# Designing a minibinder for a Bacteroidota sigma-70 factor

The target is RNA polymerase sigma-70 factor from Bacteroidota, possibly a single domain of it: MLINENIYHSLKVTFNEYYNSLCFFANSLINDQQAAEDIVEDMFLKLWEKEPDFSKHKNIKAALYIGVKNACLDYIKKRKNNRSQTNTLSYVLQQEQEDFILNEITRAEVLREAYAEMQKLPTECRKVMQLYYQHGLDHKLISAKLGVTVSTVKNQKARGLKILRKKLGTSFFYFLALVG

The starting minibinder is: SKEKEKEIKALKERIKRITRAARAARIVVRAEARGEEPDVDVDDPDLQEEMEAVEELAEELGAKTKEEYLEAVKQVRFDKVGETFKEIQEVKQ

Folding the sequences together gives this model.
Amino acid sequence: MLINENIYHSLKVTFNEYYNSLCFFANSLINDQQAAEDIVEDMFLKLWEKEPDFSKHKNIKAALYIGVKNACLDYIKKRKNNRSQTNTLSYVLQQEQEDFILNEITRAEVLREAYAEMQKLPTECRKVMQLYYQHGLDHKLISAKLGVTVSTVKNQKARGLKILRKKLGTSFFYFLALVG
Amino acid sequence: SKEKEKEIKALKERIKRITRAARAARIVVRAEARGEEPDVDVDDPDLQEEMEAVEELAEELGAKTKEEYLEAVKQVRFDKVGETFKEIQEVKQ
């Protein structure tokens, strides 16, 4: 009972830590948000069933991304006879390019790091940054939602970006490229 | 032990039902937010019963917005599947 509780806690922490980035990565391969979520959730259930003690993994991050990659490739192969998706799917299937896969993992991890640092921002700044970058609202909608001027929204976003630049270092440029 | 195997099979079937219900709840919430018909058979009485149980647990977590509901449903699935795996491990002893 106690051993099982510690294992469940570790797996739950890992699930919550990586869920969104793994879904982003999966979606970049298959372009289907619902299927990406299903793949990630099913992978964690398989890990839970077969090898629930993650403390024995030397590099759990790599194992998770490899697992999601393999599940996405299987999903793509299963959809092989869908003509409208063949060109994109053929590129991924034909190459299995380490460079392409590693680039998409890097993109997902940059977003995970950026959103983690975003949670640490001062409250007013954090709210603006999350609405703009995580929820996709423009400055006018954020202004209306928070009850502040558009100028205040822009100033708080600039403040948040300045803090993120210092925290993320080189990854900041990748973050901006991903979110624009 | 054949009784253990039967019990483990029933527990694995419970995992499948929890998974189907959580996925359906997510689909319904998203379809409702878009003003669309959900791509699940909401009139299936077995699915409806399991979805209602998932949704009740999500509400107990304090979900009030669509985003909070989606997060709560994800957590309910993870917790309930985890509880069921603990039961499977106990049966295997």

All structures and binding effects here, however plausible, are computed rather than measured.

## Thr19 to Tyr, Arg23 to Phe, Glu71 to His and Lys86 to Met

Do these substitutions in the binder's first and third helices send binding up, down or nowhere? Far down, by prediction, with no reliable placement on the target.

In the starting design, Arg23 forms salt bridges with target Asp38 and Asp42, and Lys86 with target Glu5, while Thr19 and Glu71 only graze the target. Removing those positive charges is a plausible cause, but no single substitution can be blamed.

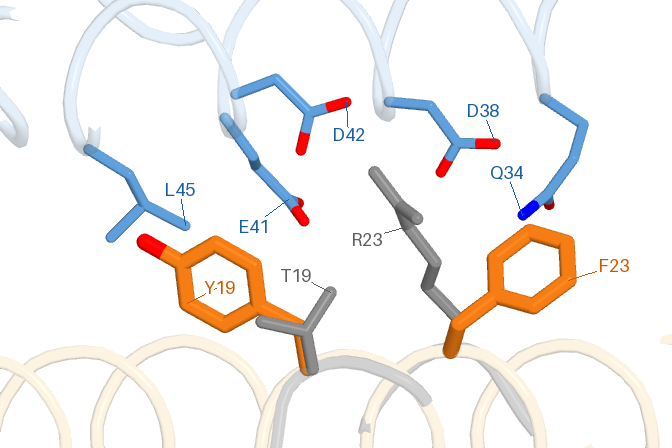
Arg23 to Phe and Thr19 to Tyr, overlaid on the earlier pose near target Asp38, Asp42 and Leu45, with old side chains gray, new ones orange and target residues blue. Dashes in these pictures mark polar contacts in a single prediction; the discussion ignores those that don't recur across predictions.

## Val81 to Ala and Glu90 to Gln

What is your verdict on this pair in the binder's third helix: tighter, looser or the same? About the same, as modelled.

Val81 rests against target Leu45, whereas the shorter alanine only brushes Leu45 and Trp48, a loss that seems tolerable. Position 90 makes no lasting contact either way. The starting design stays.

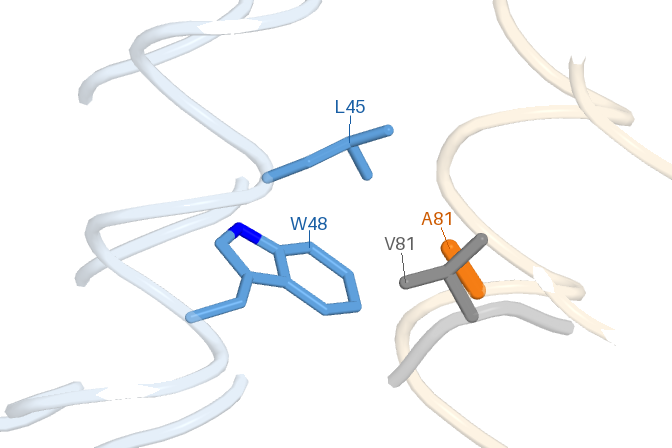
Val81 to Ala beside target Leu45 and Trp48.

## Gly82 to Met

If Gly82 in the binder's third helix becomes Met, would you expect a stronger or weaker binder? Weaker, the prediction says.

Glycine hardly reaches target Tyr8 and Trp48, while methionine lies against both and Leu11. The pose also shifts, so making room may cost more than the added hydrophobic contact returns. The substitution is dropped.

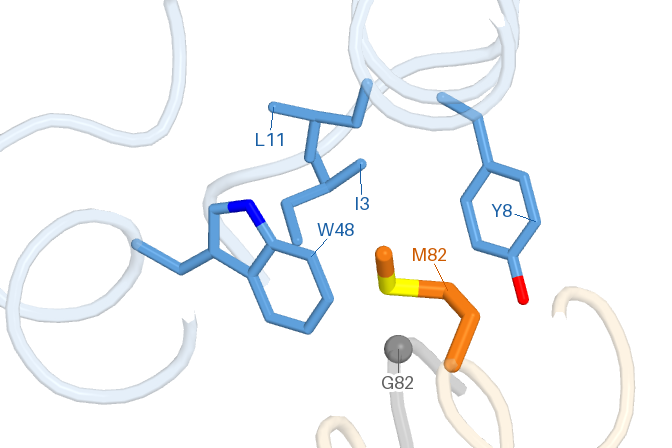
Gly82 to Met among target Ile3, Tyr8, Leu11 and Trp48.

## Lys12 to Arg and Lys92 to Glu

Up, down or flat: where does this pair take binding? Predicted binding goes up.

Lys12, in the binder's first helix, scarcely meets target Glu49, but arginine, with its longer reach, forms a salt bridge there. Binder Phe78 also gains contact with target Leu45. Position 92 has no steady partner, so the bridge is the likelier explanation, though untested alone. Both substitutions enter the best design so far.

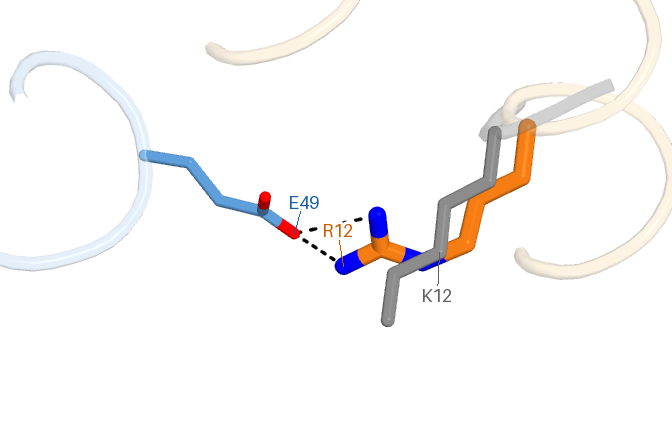
Binder Lys12 to Arg beside target Glu49.

## Arg23 to Asn, Arg30 to Gln, Val81 to Arg and Phe85 to Gln

Is binding tighter, looser or the same with these substitutions? Much looser in the prediction, which finds no convincing pose.

The binder's first helix gives up the arginines that pair with target Glu37, Asp38 and Asp42. Its third helix gets charged or polar groups where Val81 meets target Leu45 and Phe85 covers Leu45, Trp48 and Glu49. Either change could be costly, and none of the set is kept.

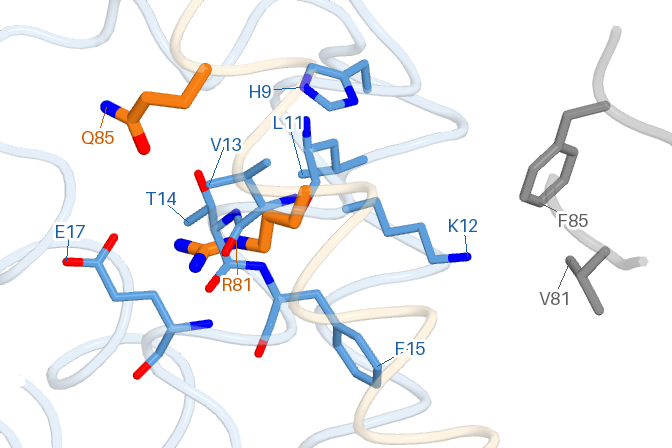
Val81 to Arg and Phe85 to Gln, overlaid on the earlier pose, with target Leu11, Lys12 and Phe15 among the residues drawn.

## Ala22 to Asn

Would you call the binder stronger or weaker with Ala22 changed to Asn? Far weaker by prediction, with no dependable pose.

Ala22 has no steady target partner, so contacts do not explain this. Asparagine suits helices less well than alanine and may disturb the binder's first helix. Alanine stays.

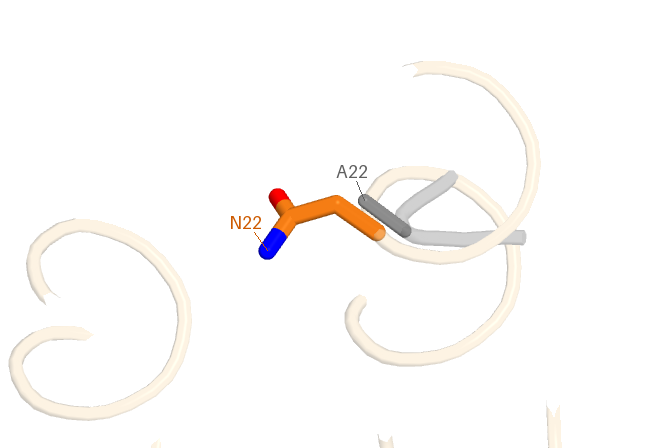
Ala22 to Asn, with no target residue near enough to draw.

## Phe85 to Tyr

Does changing binder Phe85 to Tyr move binding up, down or not at all? Sharply down, as computed.

Tyrosine still lies against target Trp48 and Glu49 but loses phenylalanine's contact with Leu45. The hydroxyl may displace the ring in this setting, although that is a small change for so large a drop. Phenylalanine stays.

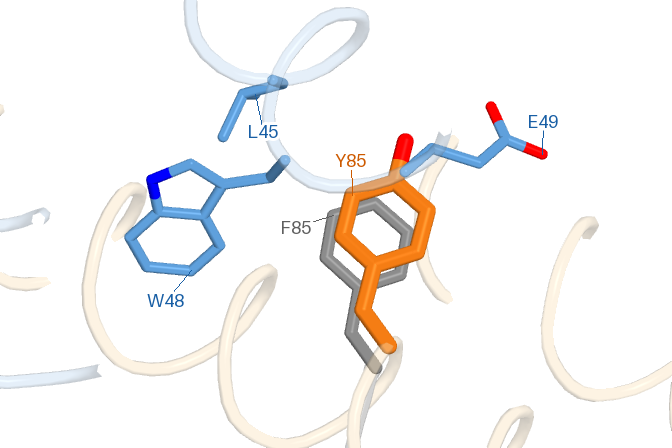
Phe85 to Tyr beside target Leu45, Trp48 and Glu49.

## Arg26 to Trp, Phe78 to Trp, Gly82 to Thr and Glu90 to Gln

Tighter, looser or the same: how would you judge this set? Much looser, according to a prediction that cannot settle on a pose.

Binder Arg26 bridges target Glu37, Asp38 and Glu41, which neutral tryptophan cannot do. Binder Phe78 nestles among target Tyr8, Leu11, Lys12, Phe15 and Leu45, where a larger ring might not fit, especially with threonine added at nearby position 82. These causes cannot be separated, and the set is discarded.

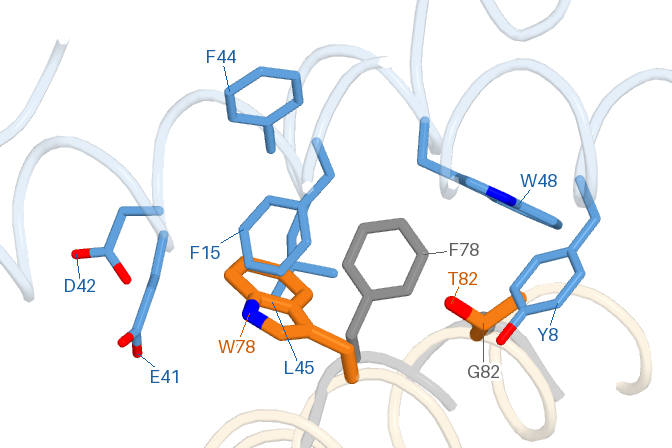
Phe78 to Trp and Gly82 to Thr, overlaid on the earlier pose near target Tyr8, Phe15, Leu45 and Trp48.

## Gly82 to Trp

If binder Gly82 becomes Trp, is the result stronger or weaker? It is predicted to be much weaker.

Tryptophan presses against target Ile3, Tyr8 and Trp48, and binder Gln89 reaches Ile3 too. However, binder Phe78 and Phe85 both lose target Leu45, suggesting that the bulky ring pushes its neighbours out of place. Glycine stays.

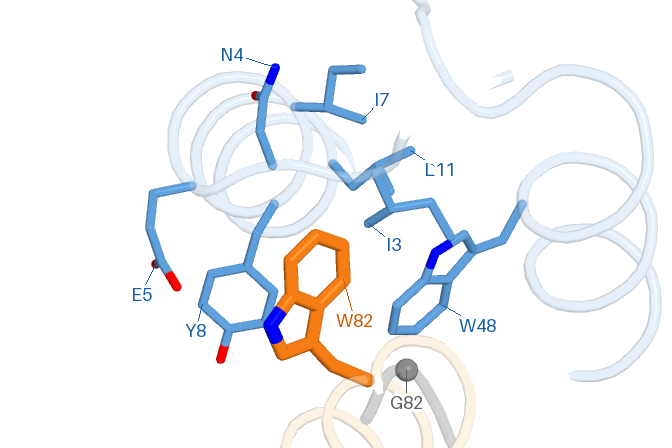
Gly82 to Trp among target Ile3, Tyr8, Leu11 and Trp48.

## Arg77 to Trp

Up, down or flat: what does Arg77 to Trp in the binder's third helix do? Modelled binding goes up.

Arginine bridges target Glu41 and Asp42 and leans on Leu45. Tryptophan gives up the bridges and lies against Phe15, Glu41 and Leu45. Binder Arg23 picks up Glu41 and hydrogen-bonds to the backbone of target Asp38, while binder Val81 gains target Trp48.

Binder Phe78 and Phe85 again lose Leu45, so that loss need not be harmful. The new ring probably covers this hydrophobic surface better while Arg23 compensates for the charge. This becomes the best design so far.

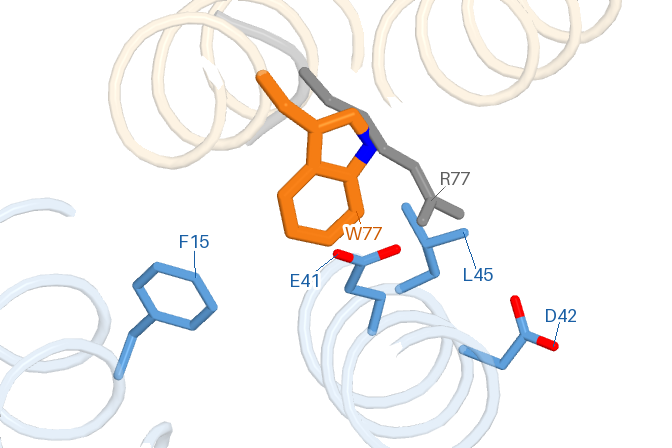
Arg77 to Trp among target Phe15, Glu41, Asp42 and Leu45.

## Phe85 to Tyr alongside Trp77

With Trp77 in the binder, does Phe85 to Tyr make binding tighter, looser or the same? About the same, by prediction.

Both rings contact target Trp48 and Glu49. Phe85 no longer reaches Leu45, so tyrosine may have less to lose than before. A substitution's effect can depend on its neighbours. Phenylalanine is retained.

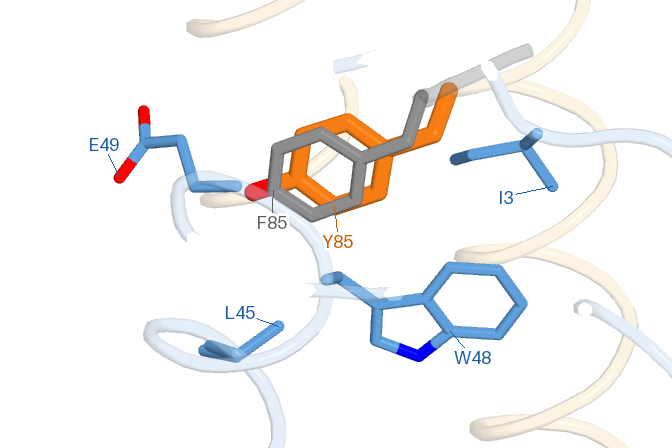
Phe85 to Tyr near target Ile3, Leu45, Trp48 and Glu49.

## Ile27 to Gln and Phe85 to Tyr

Would this pair give a stronger or weaker binder? Neither; the computed result is comparable.

In the binder's first helix, Ile27 sits against target Gln34, which glutamine only skims. Tyr85 keeps target Trp48 and Glu49 and adds Ile3. The Gln34 contact seems to matter little, and neither substitution is adopted.

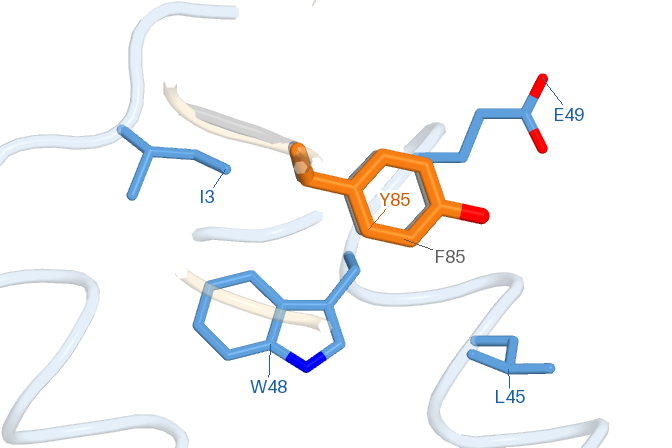
Phe85 to Tyr, from the paired variant, near target Ile3, Trp48 and Glu49.

## Thr65 to Lys, Lys74 to Pro, Gly82 to Met and Phe85 to Leu

Does this combination leave binding up, down or flat? Roughly flat, as predicted.

On the binder, Pro74 preserves lysine's contact with target Phe15 and Tyr19, Met82 meets Tyr8, Leu11 and Trp48, and Leu85 keeps Trp48 while trading Glu49 for Ile3. In a binder loop, Lys65 brings positive charge close to target Lys145, where threonine had no steady contact. Gains and repulsion may cancel, and the best design so far stands.

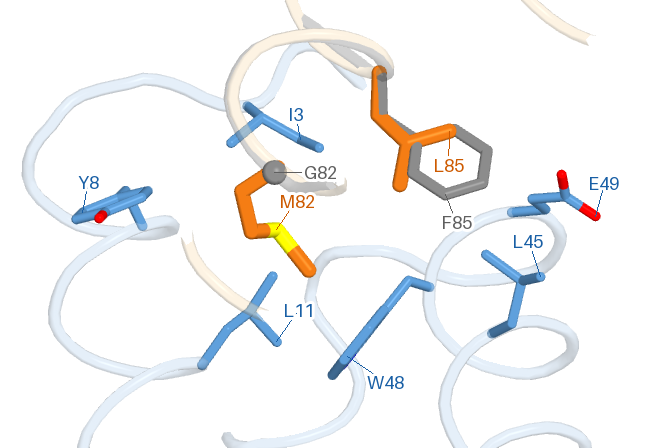
Phe85 to Leu and Gly82 to Met near target Ile3, Tyr8, Leu11 and Trp48.

## Val81 to Ile and Lys86 to Leu

What is your call on this pair: tighter, looser or the same? The prediction is much the same.

Binder Ile81 keeps target Leu45 but loses valine's contact with Trp48. Binder Lys86, by now resting on target Ile3, gives way to a leucine against Asn4. These look like even trades, and neither is kept.

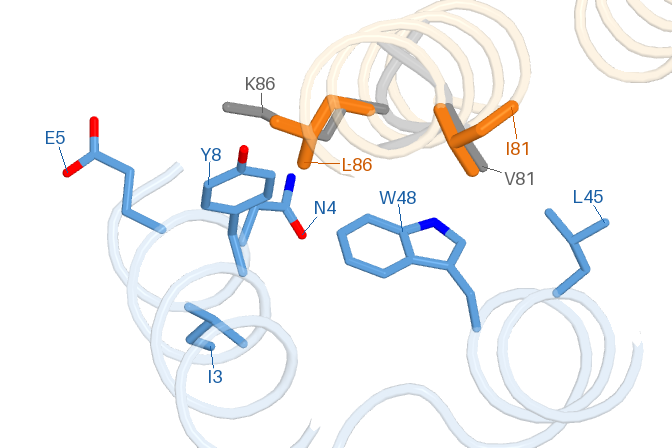
Val81 to Ile and Lys86 to Leu near target Ile3, Asn4, Leu45 and Trp48.

## Leu61 to Lys, Thr65 to Val, Glu68 to Asp and Gly82 to Met

Would you expect a stronger or weaker binder from this set? Stronger, as modelled, and the whole set is kept.

Unlike threonine, the binder's nonpolar Val65 settles against target Leu131, His135 and Lys145, without the like charge that lysine brought. Binder Asp68 just reaches His135, and position 61 has no steady contact before or after. Met82 again meets target Tyr8, Leu11 and Trp48, and binder Trp77 gains Trp48.

Met82 alone was unfavorable earlier, so its new surroundings may accommodate it better, or the other substitutions may supply the gain.

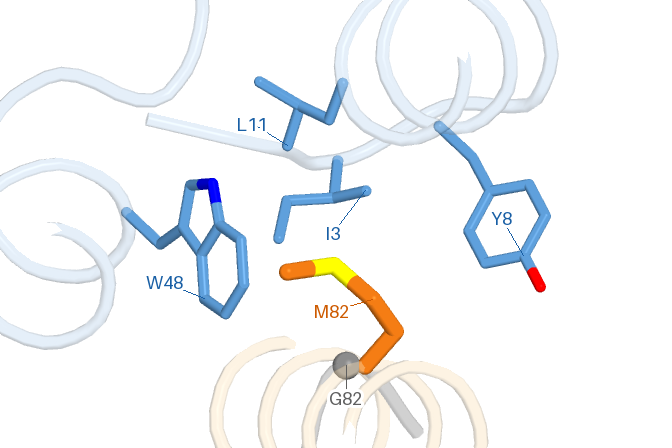
Gly82 to Met with target Ile3, Tyr8, Leu11 and Trp48.

## What this target wants from a binder

That last variant is the best overall, with a confidently modelled interface and far better predicted binding than the start: SKEKEKEIKALRERIKRITRAARAARIVVRAEARGEEPDVDVDDPDLQEEMEAVEELAEEKGAKVKEDYLEAVKQVWFDKVMETFKEIQEVEQ

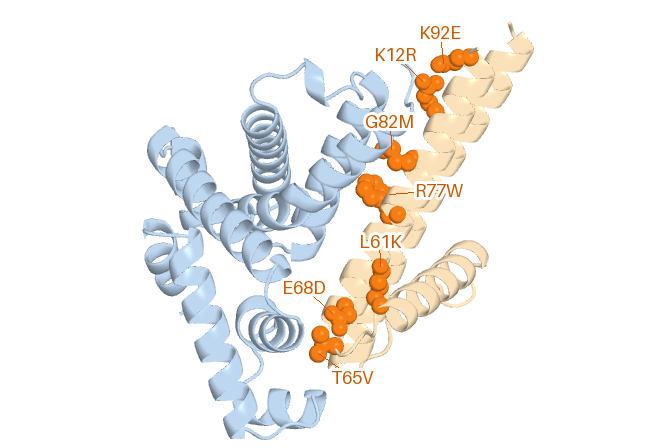
The final complex, with the target pale blue, the binder pale orange and side chains that differ from the start as orange spheres.

The predictions favor arginines along the binder's first helix: positions 23, 26 and 30 face the acidic patch of target Glu37, Asp38, Glu41 and Asp42, and position 12 pairs with Glu49.

On the third helix, they favor hydrophobic side chains against target Tyr8, Leu11, Phe15, Leu45 and Trp48. Trp77 is the only gain shown in isolation, and it works alongside Phe78, a modest nonpolar residue at 81 and Phe85. Beside them, binder Gln75 hydrogen-bonds to target Asn16 and binder Asp79 pairs with target Lys12. Binder Met82 and the Val65 contact near target Leu131 are supported only in combination.

The predictions argue against Asn22 and Trp82 in the binder, and show that Tyr85 depends on context. Less directly, since these changes came in groups, they discourage removing the first helix's arginines, enlarging Phe78, or making positions 81 and 85 charged or strongly polar.